The target is a helix-turn-helix domain protein from Rhodopseudomonas.

Target sequence: MTSPIEKPAAAGLPRATKDRIATIRYIDSRIAARLRVARIEAGLSQEKTAEALGLSFQQVQKYESGKNRISPGKLAVLAALYGKPIASFYHELEQPPATTSRDLVERVLESRTGRRMVLGFLGCGDDDQVVAADVVERFACRAARQLAQAAE

Starting binder, a 66-residue minibinder: GVQAAANFLIGEANSARKAGLITDAQFDAYASDIKHDAKKVRSEEDLVDMILEGLELLATVIERNQ

Structure prediction before any mutation:
Amino acid sequence: MTSPIEKPAAAGLPRATKDRIATIRYIDSRIAARLRVARIEAGLSQEKTAEALGLSFQQVQKYESGKNRISPGKLAVLAALYGKPIASFYHELEQPPATTSRDLVERVLESRTGRRMVLGFLGCGDDDQVVAADVVERFACRAARQLAQAAE
Amino acid sequence: GVQAAANFLIGEANSARKAGLITDAQFDAYASDIKHDAKKVRSEEDLVDMILEGLELLATVIERNQ
């Protein structure tokens, strides 16, 4: 009886082509978000980062927002500037897109109100879900405006 | 107002700095970002996005320092 060879770590790759494209887009967005966090951790402004690398301020912003996909070469240079191993921008590839949302979902589900909101939303039809999302967004906008005004 | 929101976010970061949760350099980088984001606000949606994203960014940096 031969021992089974441990299979390569491909557990994070979905089977359907549509799901694989979504995984690629998710990974790109994670790299972008990690670039911003890594820059702040390194204590660098966007302006100083742009100056250090001969990039425009707008290029740095677009990489960090995911509006421009970053090339592997530029990622390597930014990783070196921030003092991060390049692999650190990929570390959670084993975690599927749903895992990235997990912290947000856990935060919502910490309260009875959050749990009621999630269950109610999932119990609605598509049209009602759109209305519910609009209402929640409107409350978030109002709360942010009230907070901004109170800070004056 | 946009300026009041920016001042709130920077104040939260300054409180984190005073508590030793982020460094002076991290605070300076964060504050620079918020000042730039504030100049880009053109709508209430932009303002809400700035506040929510700014709070999440600060929380993430604090978590990463632990």
């Amino acid at each position: 009886m031969t021992s089974p060879i441990e299979k390569p770590a491909a557990a994070g790759l979905p089977r359907a082509t549509k799901d694989r494209i979504a995984t690629i887009r998710y990974i790109d967005s994670r790299i972008a978000a990690r670039l911003r966090v890594a820059r702040i951790e390194a204590g660098l402004s966007q302006e100083k980062t742009a100056e250090a690398l001969g990039l425009s301020f707008q290029q740095v912003q677009k990489y960090e927002s995911g509006k421009n996909r970053i090339s592997p070469g530029k990622l390597a240079v930014l990783a070196a500037l921030y003092g991060k191993p390049i692999a650190s921008f990929y570390h959670e590839l084993e975690q599927p897109p749903a895992t990235t949302s997990r912290d947000l979902v856990e935060r919502v589900l910490e309260s009875r109100t959050g749990r009621r909101m999630v269950l109610g939303f999932l119990g609605c039809g598509d049209d009602d879900q759109v209305v519910a999302a609009d209402v929640v967004e409107r409350f978030a906008c109002r709360a942010a405006r009230q907070l901004a005004q109170a800070a004056e | 107002g946009v300026q009041a929101a920016a001042n709130f976010l920077i104040g939260e970061a300054n409180s984190a700095r005073k508590a030793g949760l982020i460094t002076d350099a991290q605070f300076d980088a964060y504050a620079s970002d918020i000042k730039h984001d504030a100049k880009k606000v053109r709508s209430e949606e932009d303002l809400v996005d700035m506040i929510l994203e700014g709070l999440e960014l600060l929380a993430t940096v604090i978590e990463r320092n632990q």

The site initially centred on the target helix bearing R36, V37, I40 and E41, and on the loop after it. The binder's second helix supplied A29 against that loop and D33 and D37 against the arginines, while its third laid L57, T60 and V61 over V37 and I40. All structures were predicted, and effects on binding were computed from them rather than measured.

## Design 1

A29Q, S32K and H36Y together greatly reduced predicted binding. No reliable pose emerged. Binder A29 had nestled against target I40, G43 and L44, and H36 had hydrogen-bonded to target E47. Larger side chains may have crowded this surface, though no single substitution could be blamed.

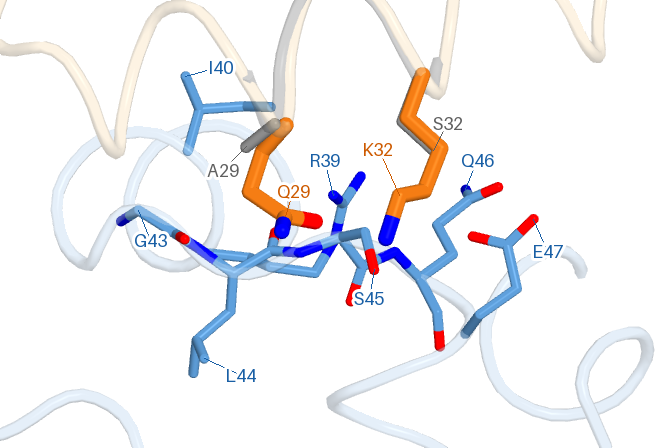
A29Q and S32K laid onto the earlier pose near target I40, G43 and E47, with old side chains gray, new ones orange and target residues blue. Dashes in these pictures mark polar contacts in a single prediction; the text counts only contacts that most of the models share.

## Design 2

With D33E and E45K, predicted binding fell sharply. Binder D33 had formed salt bridges to target R36 and R39, whereas E45 had no steady contact. Glutamate keeps the charge but reaches farther, so the loss of a dependable pose may reflect a need for aspartate's exact length.

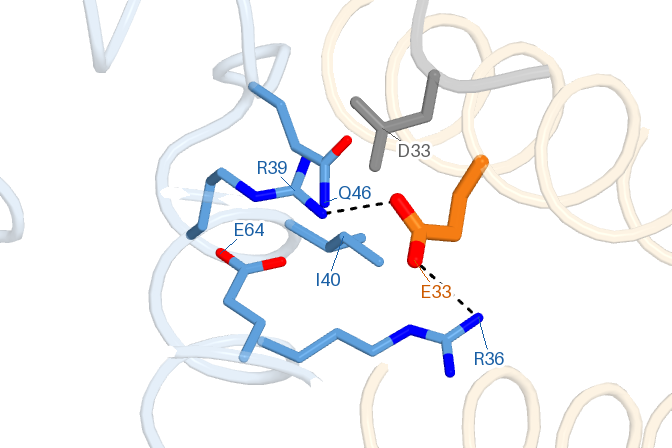
D33E beside target R36, R39 and E64.

## Design 3

A4G and D49R greatly improved predicted binding. Binder position 4 stayed clear of the target, but R49, unlike the aspartate, formed a salt bridge with target E106 and lay against L109, despite the nearby positive R102. The pose shifted, bringing binder V48 and I51 onto target V118. Arginine's charge and long stem plausibly helped engage this second patch, although it was not tested alone. Both substitutions entered the baseline.

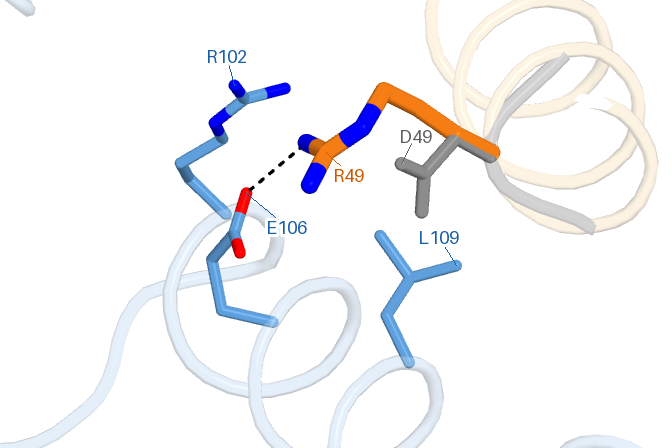
D49R near target R102, E106 and L109, with the old binder laid onto the new pose.

## Design 4

The pair D33A and E56S cut predicted binding steeply. The complex could not be modelled with confidence. Alanine cannot replace binder D33's salt bridges to target R36 and R39, which seemed the likelier cause, though E56 had also been hydrogen-bonded to target S101.

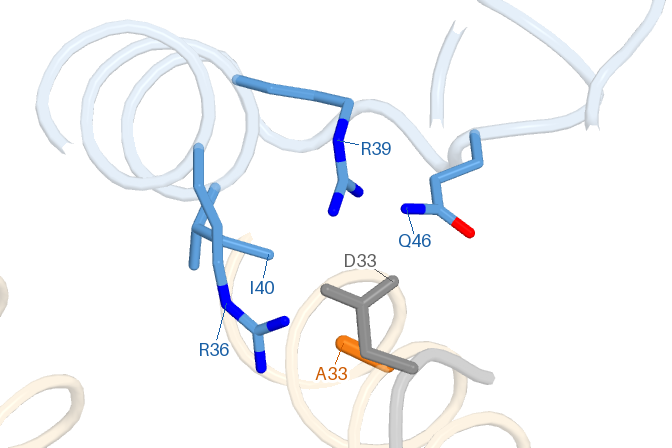
D33A facing target R36 and R39.

## Design 5

S32A and L57I left predicted binding essentially unchanged. Binder S32 had only grazed target S45, and alanine made no steady contact. I57 kept leucine's packing on target R36 and V37 but lost I40, suggesting that a similarly sized branched side chain could serve. The baseline was retained.

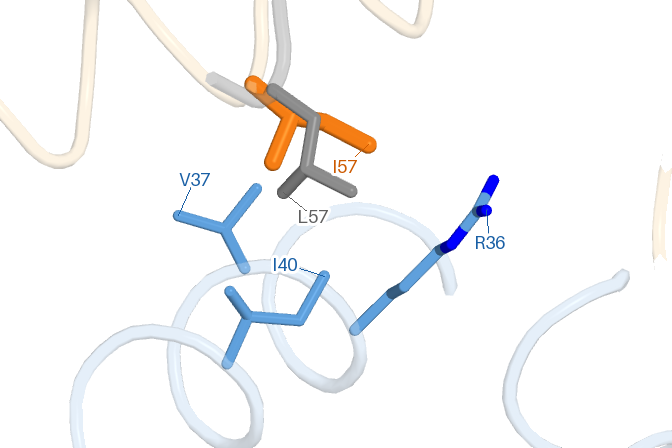
L57I against target R36, V37 and I40.

## Design 6

After K18E, L21E and E56L, predicted binding was about the same. Binder positions 18 and 21 lay outside the interface. L56 still rested on target S101 without glutamate's hydrogen bond, so that bond appeared dispensable, strengthening the suspicion of D33A in design 4. None of the three was kept.

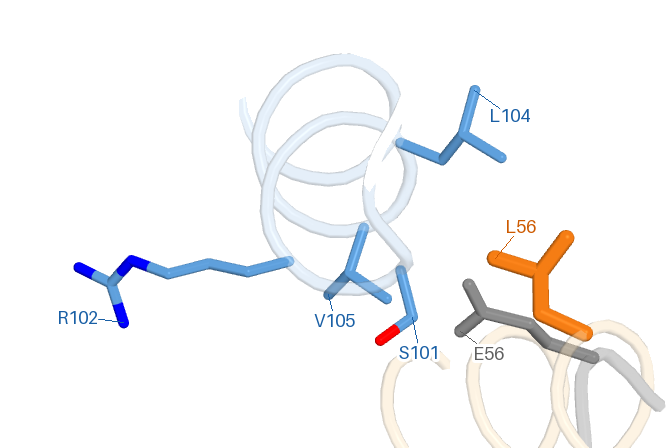
E56L near target S101, R102 and V105.

## Design 7

H36V with D37W reduced predicted binding. Binder V36 still touched target F57, as histidine had, while W37 lay against target R36 in place of aspartate's salt bridge. Packing was probably a poor exchange for charge pairing, though valine may have contributed.

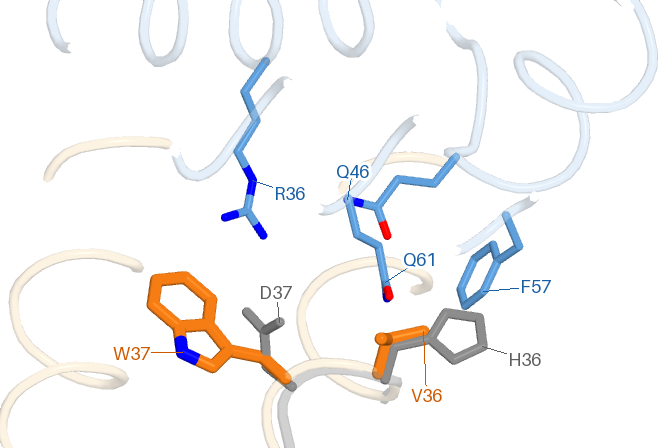
H36V and D37W among target R36, Q46, F57 and Q61.

## Design 8

Predicted binding dropped far below the baseline with S32Y and L57M. No trustworthy pose remained. A bulky ring at binder position 32 may not have fitted beside target S45, or flexible methionine may have covered target R36, V37 and I40 less well than leucine.

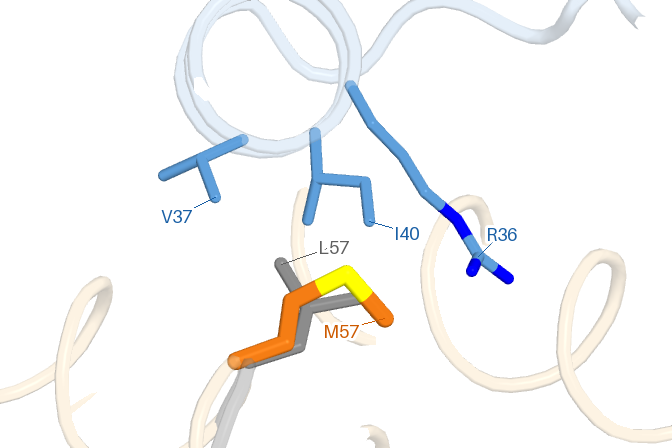
L57M beside target R36, V37 and I40.

## Design 9

K40E, E53R and E63K improved predicted binding. Binder E53 had paired with target R102 but sat near the like-charged E106; R53 instead bridged to both D103 and E106 and packed on V105. This better charge match was the likeliest explanation, since binder E40 lost lysine's hydrogen bond to target Q61 and position 63 made no steady contact. All three were carried into the new baseline.

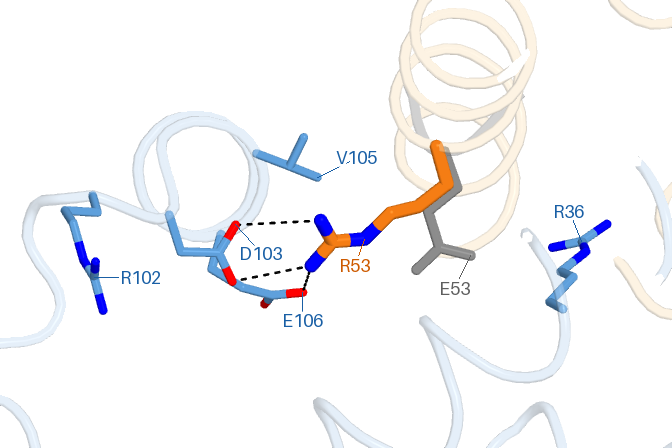
E53R near target R102, D103, V105 and E106.

## Design 10

Y30W and V61Y brought a large reduction in predicted binding. The binder's placement became uncertain. Its V61 had packed on target I40, which Y30 only brushed, and two larger aromatics may have overfilled the space there.

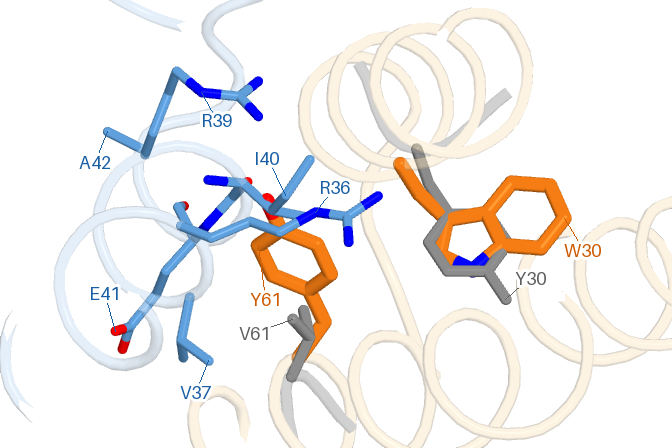
V61Y and Y30W laid onto the earlier pose around target V37, I40 and E41.

## Design 11

V48R combined with L57A strongly reduced predicted binding. Binder V48 had sat among target L109, V118 and L119, but arginine found no steady partner. A57 scarcely reached target V37 and I40, and the pose shifted. A new salt bridge from binder E56 to target R30 evidently could not offset weakening both hydrophobic patches.

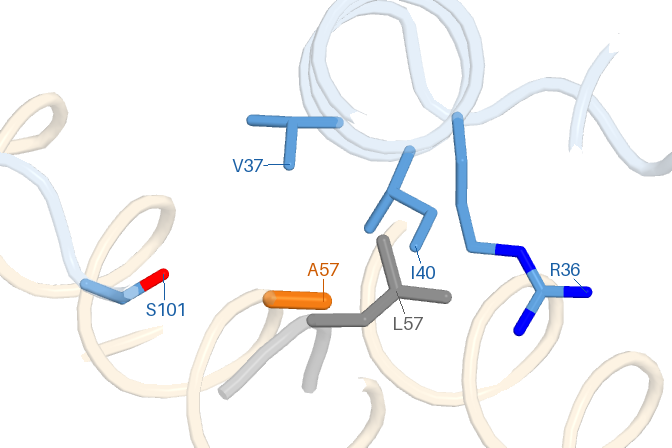
L57A opposite target R36, V37 and I40.

## Design 12

With A29G and V61T, predicted binding was much reduced. The model gave no convincing pose. Glycine removed the binder methyl group touching target G43 and L44 and tends to loosen helices, while threonine brought a hydroxyl to the nonpolar contact with target I40. Either could have mattered.

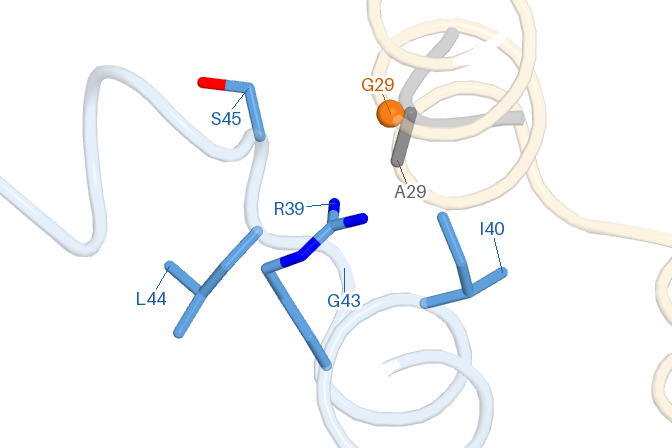
A29G by target I40, G43 and L44.

## Design 13

H36N and L47Q made no appreciable difference to predicted binding. Binder N36 kept histidine's contact with target F57 and hydrogen-bonded to E47 instead of Q61, apparently an even trade. Binder Q47 touched target L119 just as leucine had. The baseline stayed as it was.

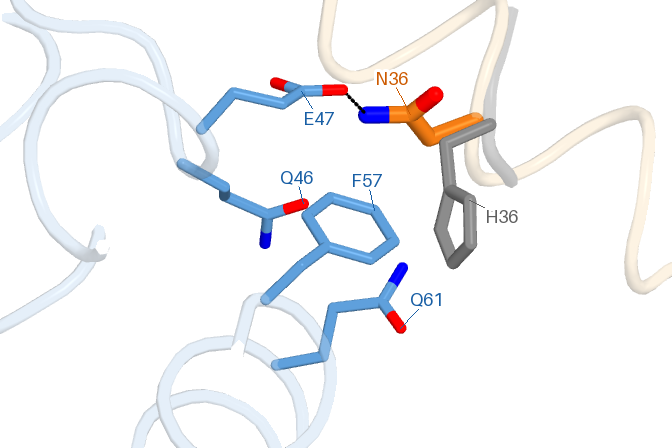
H36N among target Q46, E47, F57 and Q61.

## Design 14

Y30F and R49V lowered predicted binding. Binder position 30 skimmed target I40 with either ring, but V49 lost arginine's salt bridge to target E106 and its packing on L109. Binder R53 also let go of target D103. These losses supported the inference that R49 helped secure the second patch.

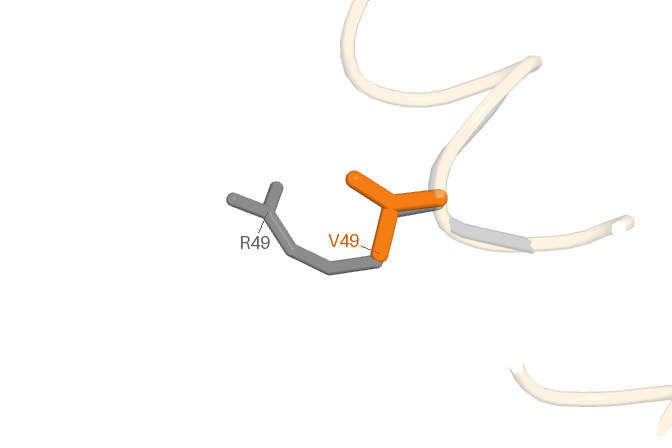
R49V with the old binder laid onto the new pose and no target residue close enough to be drawn.

## Design 15

Predicted binding was reduced by V48Q and E56V. Binder Q48 gave up valine's contacts with target L109, V118 and L119 and only grazed R115, and the bridge from binder R49 to target E106 disappeared. Position 56 remained marginal to target V105, so the polar side chain at 48 was the more probable cause.

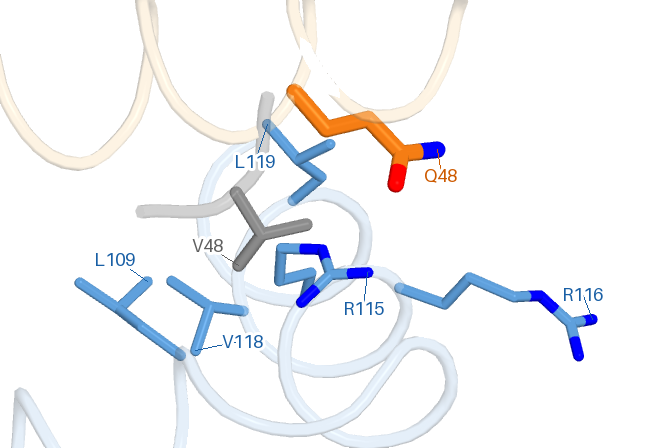
V48Q near target L109, R115, V118 and L119.

## Design 16

Q26R, E45Y and R49M caused a steep fall in predicted binding. No pose was well supported. Binder Q26 had hydrogen-bonded to the backbone of target E41, and E45 had lightly touched L109. Methionine could not reproduce binder R49's salt bridge to target E106, but the three effects could not be separated.

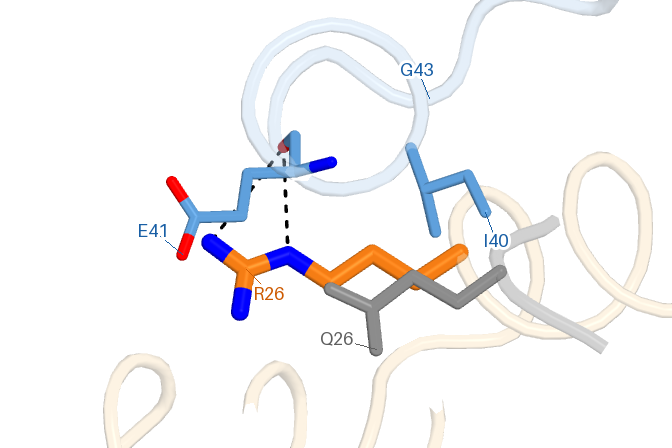
Q26R beside target I40, E41 and G43.

## Design 17

The double substitution A29G and Y30G reduced predicted binding severely. The pose was unresolved. Adjacent glycines probably destabilised the binder's second helix, besides removing A29's packing on target G43 and L44 and Y30's light contact with I40.

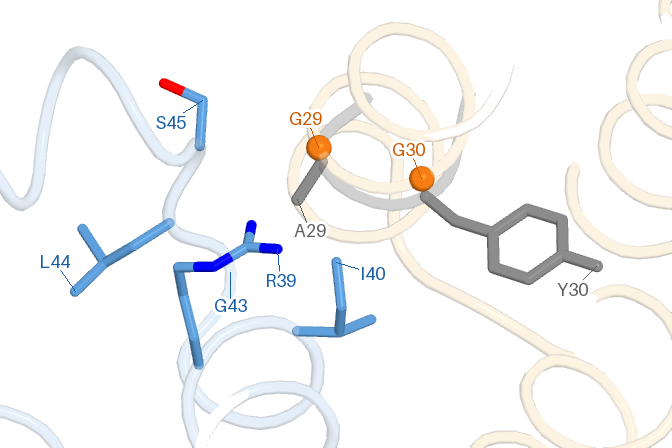
A29G and Y30G near target I40, G43 and L44.

## Design 18

A29Y and T60V left predicted binding greatly reduced. Binder Y29 kept alanine's contacts, reached target S45 and hydrogen-bonded to the G43 backbone, while V60 stayed on target V37. Binder Q26 moved from target E41 to I40, and A25 left G43. The ring may have been too bulky, but the contacts did not explain so large a loss.

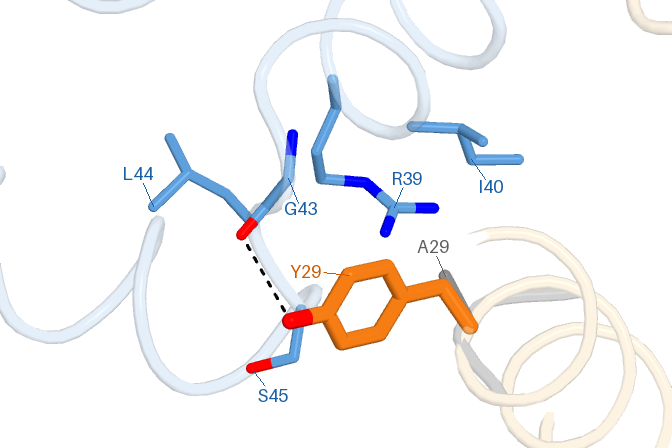
A29Y against target G43, L44 and S45.

## Design 19

With A29L and H36N, predicted binding improved. Binder L29 extended alanine's packing on target G43 and L44 to I40 and S45. Binder N36 stayed on target F57 and hydrogen-bonded to Q46 and, through backbone, to Q61. Binder Q26 again left target E41, so that loss alone was unlikely to explain design 18, and E56 paired with target R30. Because H36N had brought no gain alongside L47Q, leucine's fit probably mattered more, though it was not isolated. Both substitutions were kept.

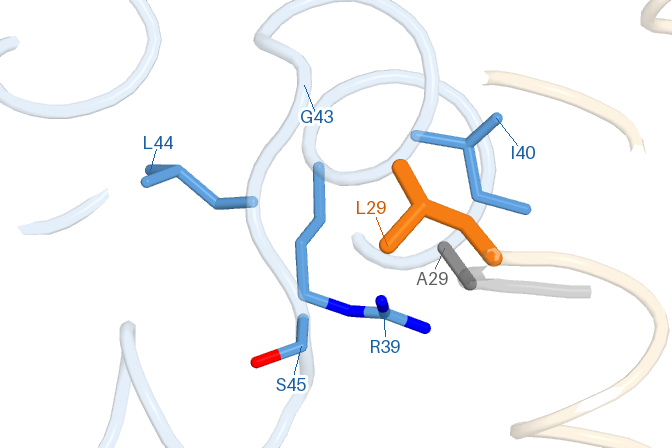
A29L against target I40, G43, L44 and S45.

## What the target wants

Design 19 was the best overall, with a confidently modelled interface and predicted binding greatly improved over the start. It carried A4G, A29L, H36N, K40E, D49R, E53R and E63K.

Final sequence: GVQGAANFLIGEANSARKAGLITDAQFDLYASDIKNDAKEVRSEEDLVRMILRGLELLATVIKRNQ

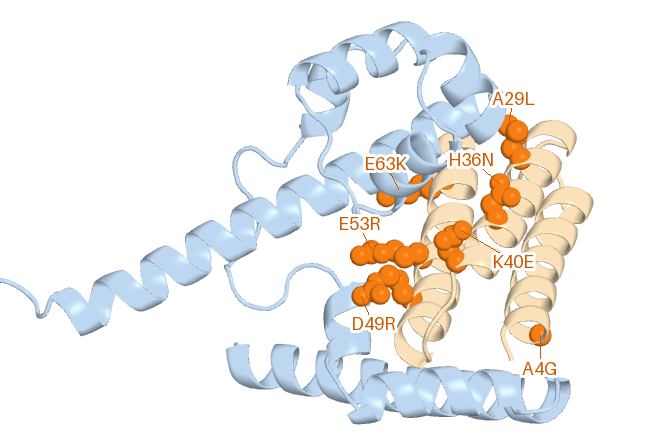
The whole final complex, with the target pale blue, the binder pale orange and side chains differing from the start as orange spheres.

The predictions favor a binder that covers two hydrophobic patches. Around target V37, I40 and the following loop, they favor leucine at binder position 29 and leucine or isoleucine at 57. On target V105, V108, L109, V118, L119 and L122, they favor a nonpolar group made of binder V48, I51, L52 and F8, of which only V48 was varied.

Beside these patches, the predictions favor matched charges: aspartates at binder positions 33 and 37 for target R36 and R39, and arginines at 49 and 53 for target D103 and E106. Binder position 36 appeared to suit histidine or asparagine, which can hydrogen-bond while resting on target F57.

Every substitution was tested in company, so the cautions remain inferences. The predictions argue against glycine, glutamine or tyrosine at binder position 29, bulky residues at 32, polar residues at 48, alanine or methionine at 57, and replacing D33, D37, R49 or V61.